# Mutating a minibinder against an Auritidibacter iron chaperone

A tryptophan on a loop, offering a broad aromatic face to any nearby side chain, was the most distinctive residue of this site on an iron chaperone from Auritidibacter. The starting design was a 63-residue minibinder that met the target with two helices. All structures and binding effects described here came from computation, and none was measured.

Target sequence: MSAAIVTFQDYLELIADTEHQEKFVALVRSTEAMHAGLTVEIKWNTPMLTLGGTFIIAFSVAKTHIAVGPELVILEQFRARVSEAGYQSTKSQFTIPWDAEVNWSLLREMVEQTIMLKKGSKTFWYAG

Starting binder: DSKRKAMIQNLRRQLQEEAKDFGVTVEVDDDKRIVFKLPSGEEIIVEPHEAFFVLREIHHENQ

Predicted structure:
């Protein structure tokens, strides 16, 4: 009855291009590995990493790119660094074109800063 | 197809649950896009894969 996207594998089946699927898996899983306790969840048909039940960072697939969405306050803090990496951004996301290299140091720093910001959080979203 | 339609309707329900306290109505249009109807009368229409990001922007604006 329901066609809910529940698991990461459910989401991956929506990605028809094999090379895109492989790049997306590598991005999400390598990011997950950056800190012990990060867990991949699907919410609102969107893969995301949580830590102890709080939101850390989300990923989505588009035709031309991967969209990456940290907390809005974190994206704003790193806005200049995102631009320097060659990525376009909006208020809520930055985009990595399929043929662009992933800037792993930028991603790691964003994740680490988000974890520090939300240390001890009891809510899914950042409250401040 | 019917599986994709059901998947998008499930997404709509999840988005509506998050949006209800802000006076935002979430619908699906004939082209299977997500429609956020804001209290101002403004509508934001996006593809399903963008809906999460729009929800986050709406949450931010209503905090």
């Amino acid at each position: 009855m329901s066609a809910a996207i529940v698991t990461f594998q459910d989401y991956l089946e929506l990605i028809a291009d094999t090379e895109h699927q492989e790049k997306f898996v590598a991005l999400v899983r390598s990011t997950e590995a950056m800190h012990a306790g990060l867990t991949v969840e699907i919410k609102w048909n969107t893969p995301m990493l949580t830590l102890g039940g709080t939101f850390i960072i989300a990923f989505s697939v588009a035709k031309t790119h991967i969209a990456v969405g940290p907390e809005l306050v974190i994206l704003e803090q790193f806005r200049a660094r995102v631009s320097e990496a060659g990525y376009q951004s909006t208020k809520s996301q930055f985009t990595i074109p399929w043929d662009a290299e992933v800037n792993w140091s930028l991603l790691r720093e964003m994740v680490e800063q988000t974890i520090m910001l939300k240390k001890g959080s009891k809510t899914f979203w950042y409250a401040g | 197809d019917s599986k994709r339609k059901a998947m998008i309707q499930n997404l709509r329900r999840q988005l509506q649950e998050e949006a209800k306290d802000f006076g935002v109505t979430v619908e699906v249009d004939d082209d299977k896009r997500i429609v956020f109807k804001l209290p101002s009368g403004e509508e934001i229409i996006v593809e399903p894969h963008e809906a999460f990001f729009v929800l986050r922007e709406i949450h931010h604006e209503n905090q």

That tryptophan was the target's W44, and binder helix 1 ran past it toward the target's N-terminus. Helix 2 lay across several strands and reached the loops carrying the target's K91 and W125. Each trial mutated the parent sequence, meaning the best design so far, and was compared with it.

Trial 1. For L11F/Q14H/R56Y/E57A, the predicted call was much weaker binding. In the parent sequence, L11 rested against the target's W44 and N45, and Q14 hydrogen-bonded to the W44 backbone. Binder R56 formed a salt bridge with target E71, while binder E57 hydrogen-bonded to target S92. The variant could not be placed reliably on the target, so no single mutation could be blamed.

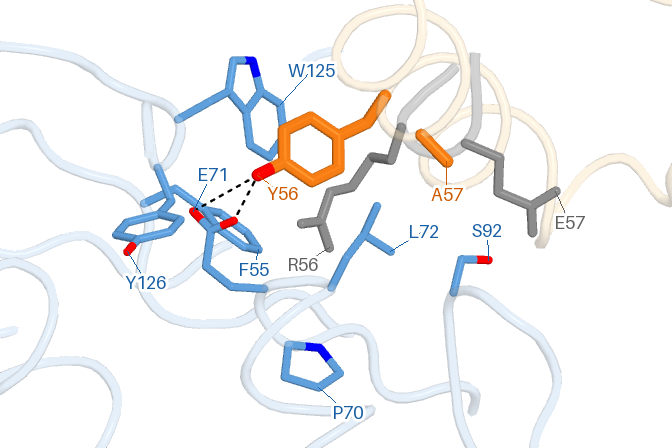
R56Y and E57A near the target's E71, S92 and W125, with old side chains in gray, new ones in orange and target residues in blue. Here and below, any dashes link polar atoms that lie close in one sampled model; the discussion ignores those that don't recur across predictions.

Trial 2. Applied to the parent sequence, L15P was predicted to disfavor binding strongly. The leucine had leaned on the target's W44, and the variant had no dependable bound arrangement. Proline lacks the backbone NH that a helix uses for hydrogen bonding, so it probably distorted helix 1 as well as removing a hydrophobic contact.

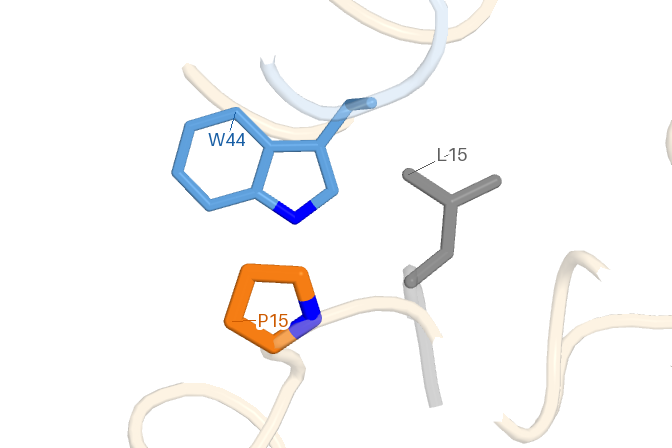
L15P beside the target's W44, with the variant laid onto the earlier design's pose.

Trial 3. The modeled complex suggested that L11A loosened binding. Alanine still touched the target's N45 but no longer reached W44, and binder M7 lost its contacts with target A3 and I5. A methyl group was presumably too short to fill the space beside the tryptophan, and new contacts elsewhere did not compensate.

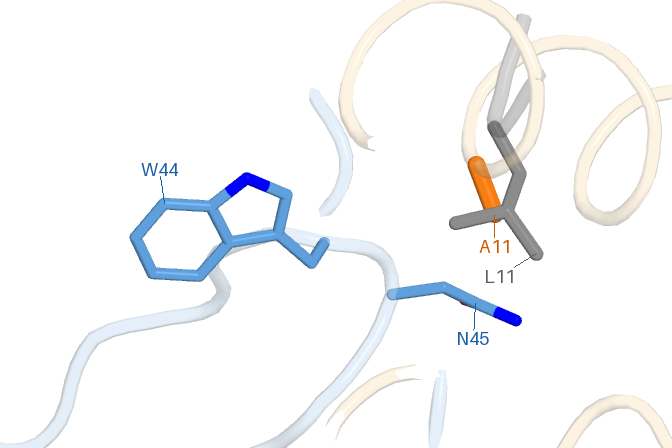
L11A next to the target's W44 and N45.

Trial 4. The M7A/L11I/L55A/E57L variant was expected to bind far less tightly than the parent sequence. Binder M7 had covered the target's A3, I5 and L14, binder L11 and L55 had both touched W44, and E57 had hydrogen-bonded to target S92. No trustworthy complex emerged. Trimming hydrophobic side chains on both helices may have contributed, but the effects could not be separated.

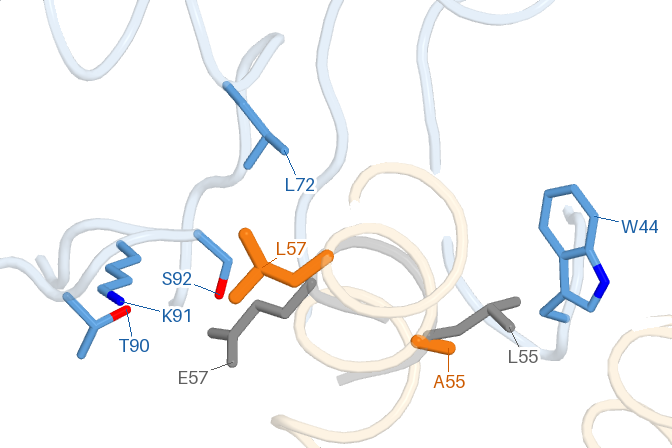
E57L and L55A with the target's W44, K91 and S92.

Trial 5. E61Y gave a predicted loss of affinity. The glutamate, late in helix 2, had formed a salt bridge with the target's K91, whereas tyrosine merely lay against that lysine. Binder L55 also lost touch with target W44. In this background, an uncharged ring seemed a poor trade for the charge pair.

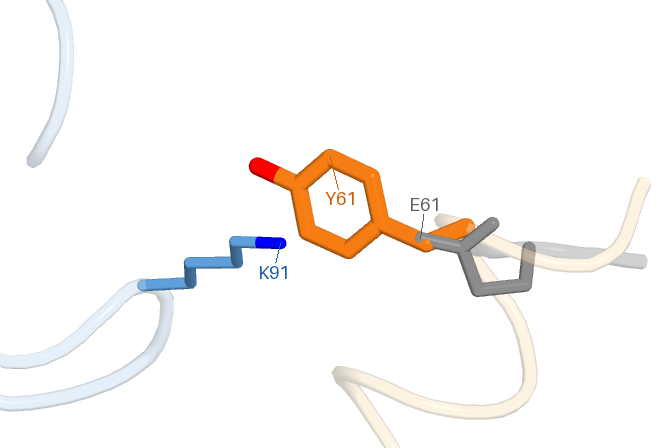
E61Y beside the target's K91.

Trial 6. With L11N, engagement with the target likely faded in the model. Like alanine, asparagine kept the target's N45 and lost W44, and binder L55 slipped off the tryptophan too. Asparagine is close to leucine in size, but its polar amide was probably a poor partner for an aromatic face.

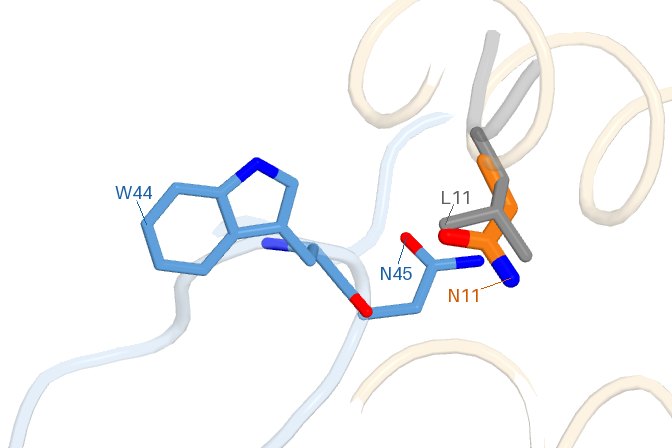
L11N with the target's W44 and N45.

Trial 7. F53S drew a prediction of sharply reduced binding. From the middle of helix 2, the phenylalanine had spanned the target's S60, A67, S92 and Q93, while serine offered only a hydrogen bond to Q93. Binder H49 and E50 lost their hydrogen bonds to the target, and R56 lost its salt bridge. The ring apparently filled this patch and steadied its neighbors.

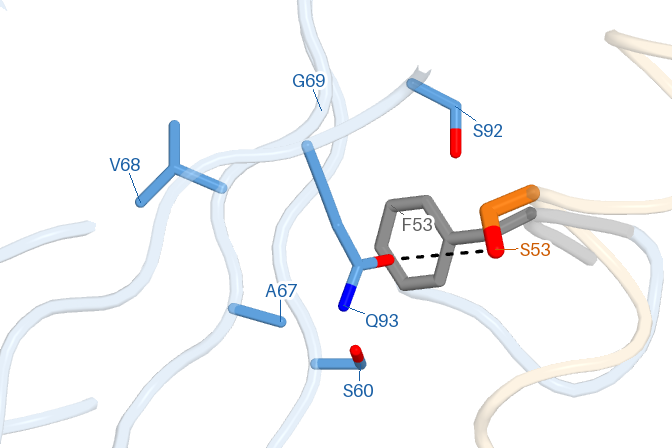
F53S among the target's S60, A67, S92 and Q93.

Trial 8. Introduced together, K3Q/E18I/E57H/E61Y strongly disfavored binding in the prediction. Binder I18 still touched the target's W44, but neither Q3 nor Y61 held a lasting contact. H57 lay against target K91 without the old hydrogen bond to S92, and the K91 salt bridge was gone. Losing both acids near that lysine was a plausible cause, though not an isolated one.

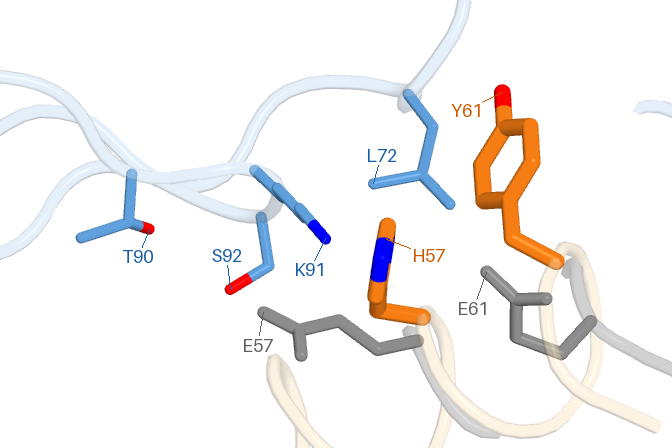
E57H and E61Y near the target's K91 and S92.

Trial 9. Modeling indicated that A6R/L15F/E18K/H60Y loosened binding greatly. Binder R6 found no stable partner, and F15 stayed on the target's W44. K18 added target W125 to its W44 contact, and Y60 added K91 to L72. However, the binder shifted, and Q14 lost its hydrogen bond to the W44 backbone. The bulkier side chains may have gained their contacts at the expense of the overall fit.

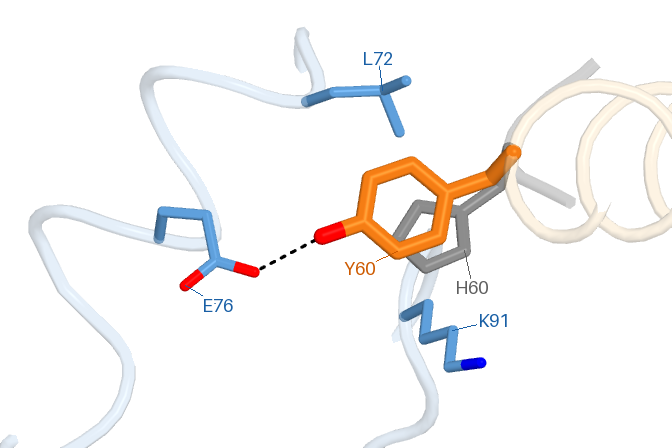
H60Y near the target's L72, E76 and K91, with the old binder laid onto the new pose.

Trial 10. Taken alone, K3L was predicted to bind more tightly than the parent sequence. The lysine, early in helix 1, had only grazed the target's A3, whereas leucine settled against both M1 and A3. A nonpolar side chain probably suited these nonpolar neighbors better than a charged one. K3L was carried forward.

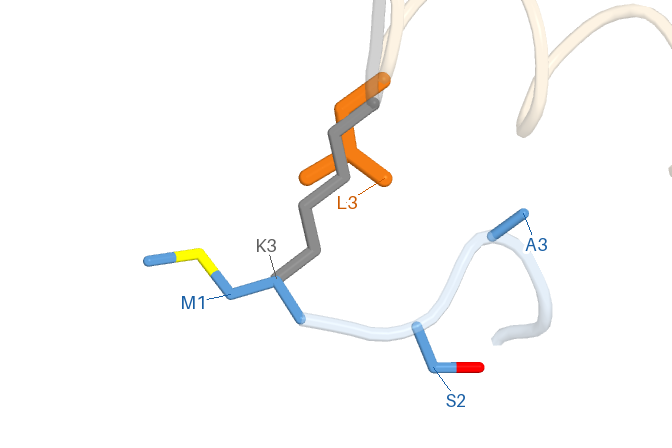
K3L by the target's M1, S2 and A3.

Trial 11. N10W/L11Y/Q14R/E57D brought a large predicted loss of affinity. Binder N10 had only brushed the target's A3 and A4, but L11 and Q14 had held W44, and E57 had hydrogen-bonded to S92. The variant could not be positioned with any certainty. Crowding on helix 1 was one possible reason, and the shorter reach of D57 another.

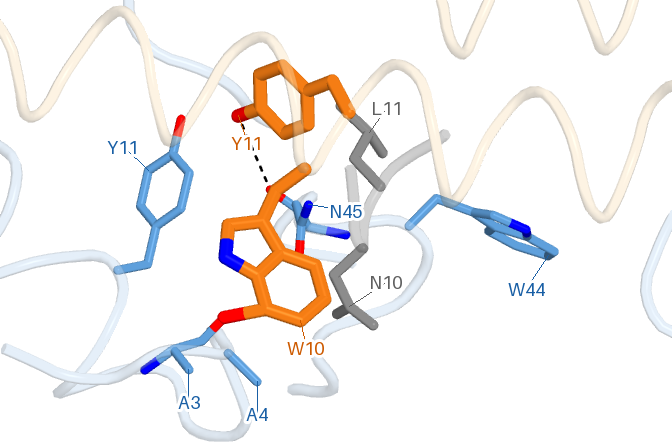
N10W and L11Y near the target's A3, A4, Y11, W44 and N45.

Trial 12. With E18A, predicted engagement with the target remained about steady. Alanine touched the target's W44 as glutamate had, and binder Q14 gained a contact with that residue. The carboxylate therefore seemed to add little here. The parent sequence kept E18.

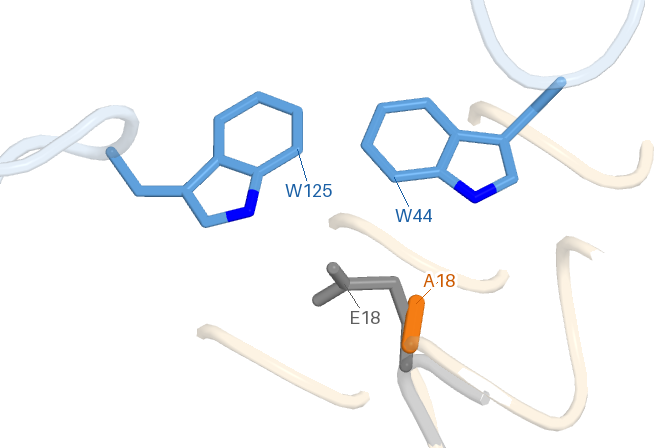
E18A with the target's W44 and W125.

Trial 13. The computed verdict on R56Q was enhanced binding. Glutamine kept the hydrogen bond to the target's P70 backbone and the contacts with L72 and W125, but gave up F55 and the salt bridge with E71. The contacts alone did not explain the gain, although a neutral amide may be easier to bury than arginine's charge. R56Q joined the parent sequence.

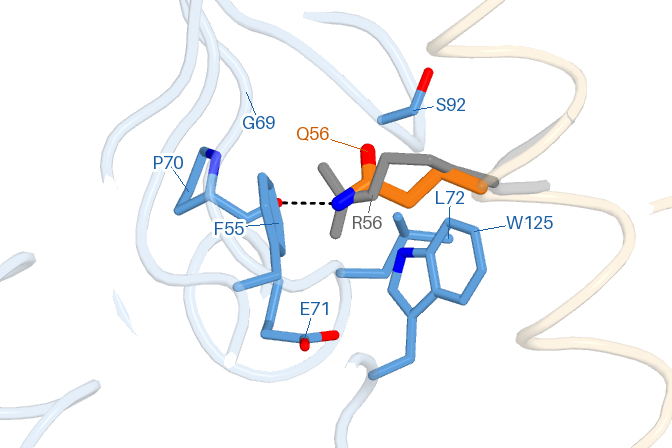
R56Q among the target's F55, P70, E71, L72 and W125.

Trial 14. Applied to the parent sequence, Q14V/E18R/E50D/E61Y was roughly binding-neutral in the prediction. Binder V14 lay against the target's W44 and kept a hydrogen bond through its own backbone, while R18 touched both W44 and W125. D50 preserved the hydrogen bond to target Q93, and Y61 swapped the salt bridge for contacts with L72 and K91. Gains may have offset the cost E61Y showed alone, or that cost may have depended on the background. None of these mutations was kept.

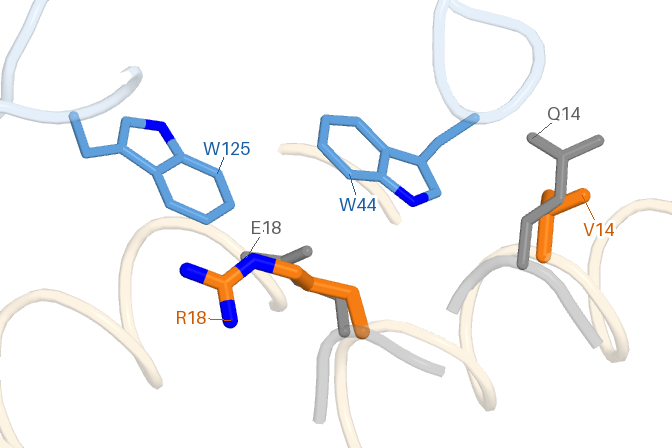
E18R and Q14V beside the target's W44 and W125.

Trial 15. The modeled complex suggested that M7I/E50D/V54T/H59W tightened binding. Binder I7 kept the target's A3 and I5 and added a backbone hydrogen bond to N45. D50 still bonded to target Q93, and position 54 stayed clear of the target. Where H59 had touched only target W125, the larger W59 extended over Y126 and A127 too. Binder Q56 lost its bond to the P70 backbone, while F53 gained target A58 and V68. The added nonpolar coverage may have helped, but no mutation could be credited individually. All four were carried forward.

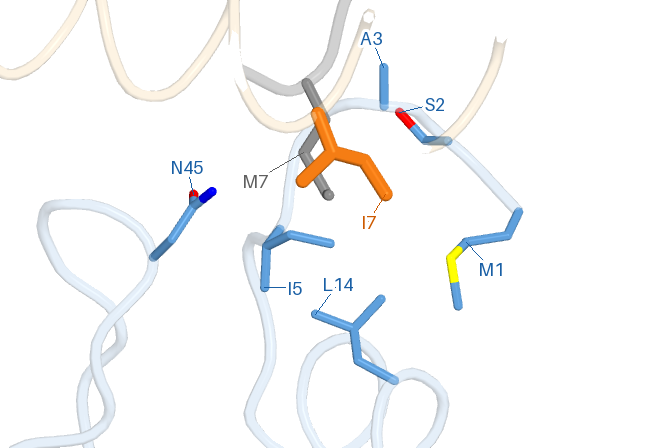
M7I near the target's A3, I5, L14 and N45.

Trial 16. L11I was expected to bind less tightly than the parent sequence. Isoleucine touched the target's N45 but missed W44, and binder I7 lost its new hydrogen bond. Since isoleucine is as hydrophobic as leucine, shape was the likely problem: it branches closer to the backbone and fills a different space.

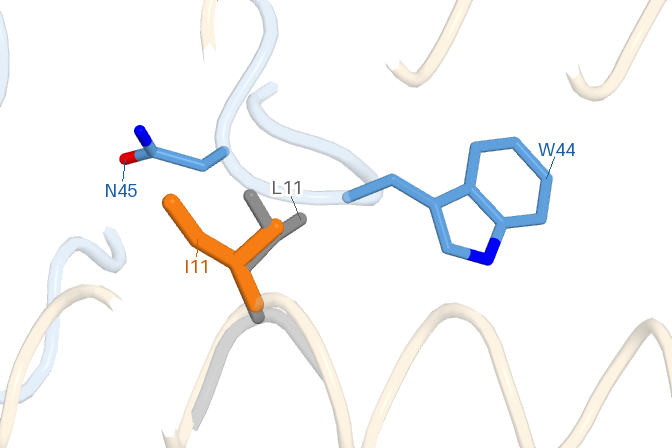
L11I against the target's W44 and N45.

The best design overall came from trial 15 and carried K3L/M7I/E50D/V54T/R56Q/H59W. It had a confidently modeled interface and was predicted to bind far better than the start.

Final binder: DSLRKAIIQNLRRQLQEEAKDFGVTVEVDDDKRIVFKLPSGEEIIVEPHDAFFTLQEIWHENQ

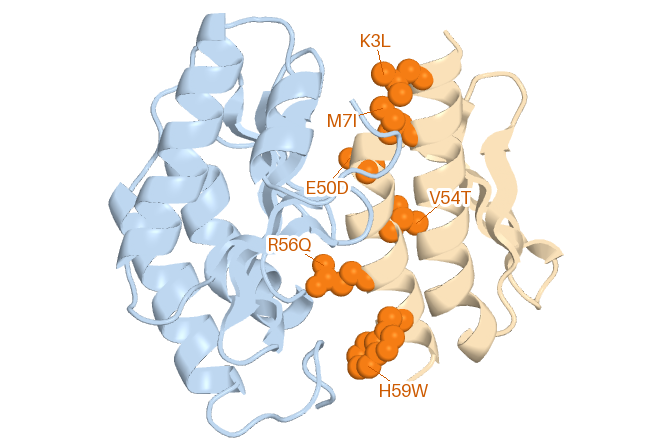
The whole final complex, with the target in pale blue, the binder in pale orange and side chains that differ from the start as orange spheres.

The predictions favored a binder that surrounded the target's W44, using L11, Q14 and L15 from helix 1 and F52 and L55 from helix 2. Position 11 needed leucine's particular shape, since alanine, asparagine and isoleucine each lost the tryptophan. Aromatic rings formed the center of the interface: F53 was costly to replace with serine, and F52, never mutated, lay across the target's T46, M48, F55 and A58.

Around that center, the predictions favored leucine at binder position 3 and glutamine over arginine at 56, with I7 and W59 supported only as part of a group. Position 18 tolerated alanine. The acids E57 and E61 looked worth keeping near the target's K91 and S92, although E57 was never changed alone. The clearest things to avoid were proline within helix 1, a small polar residue at 53 and any substitution that pulled position 11 away from W44.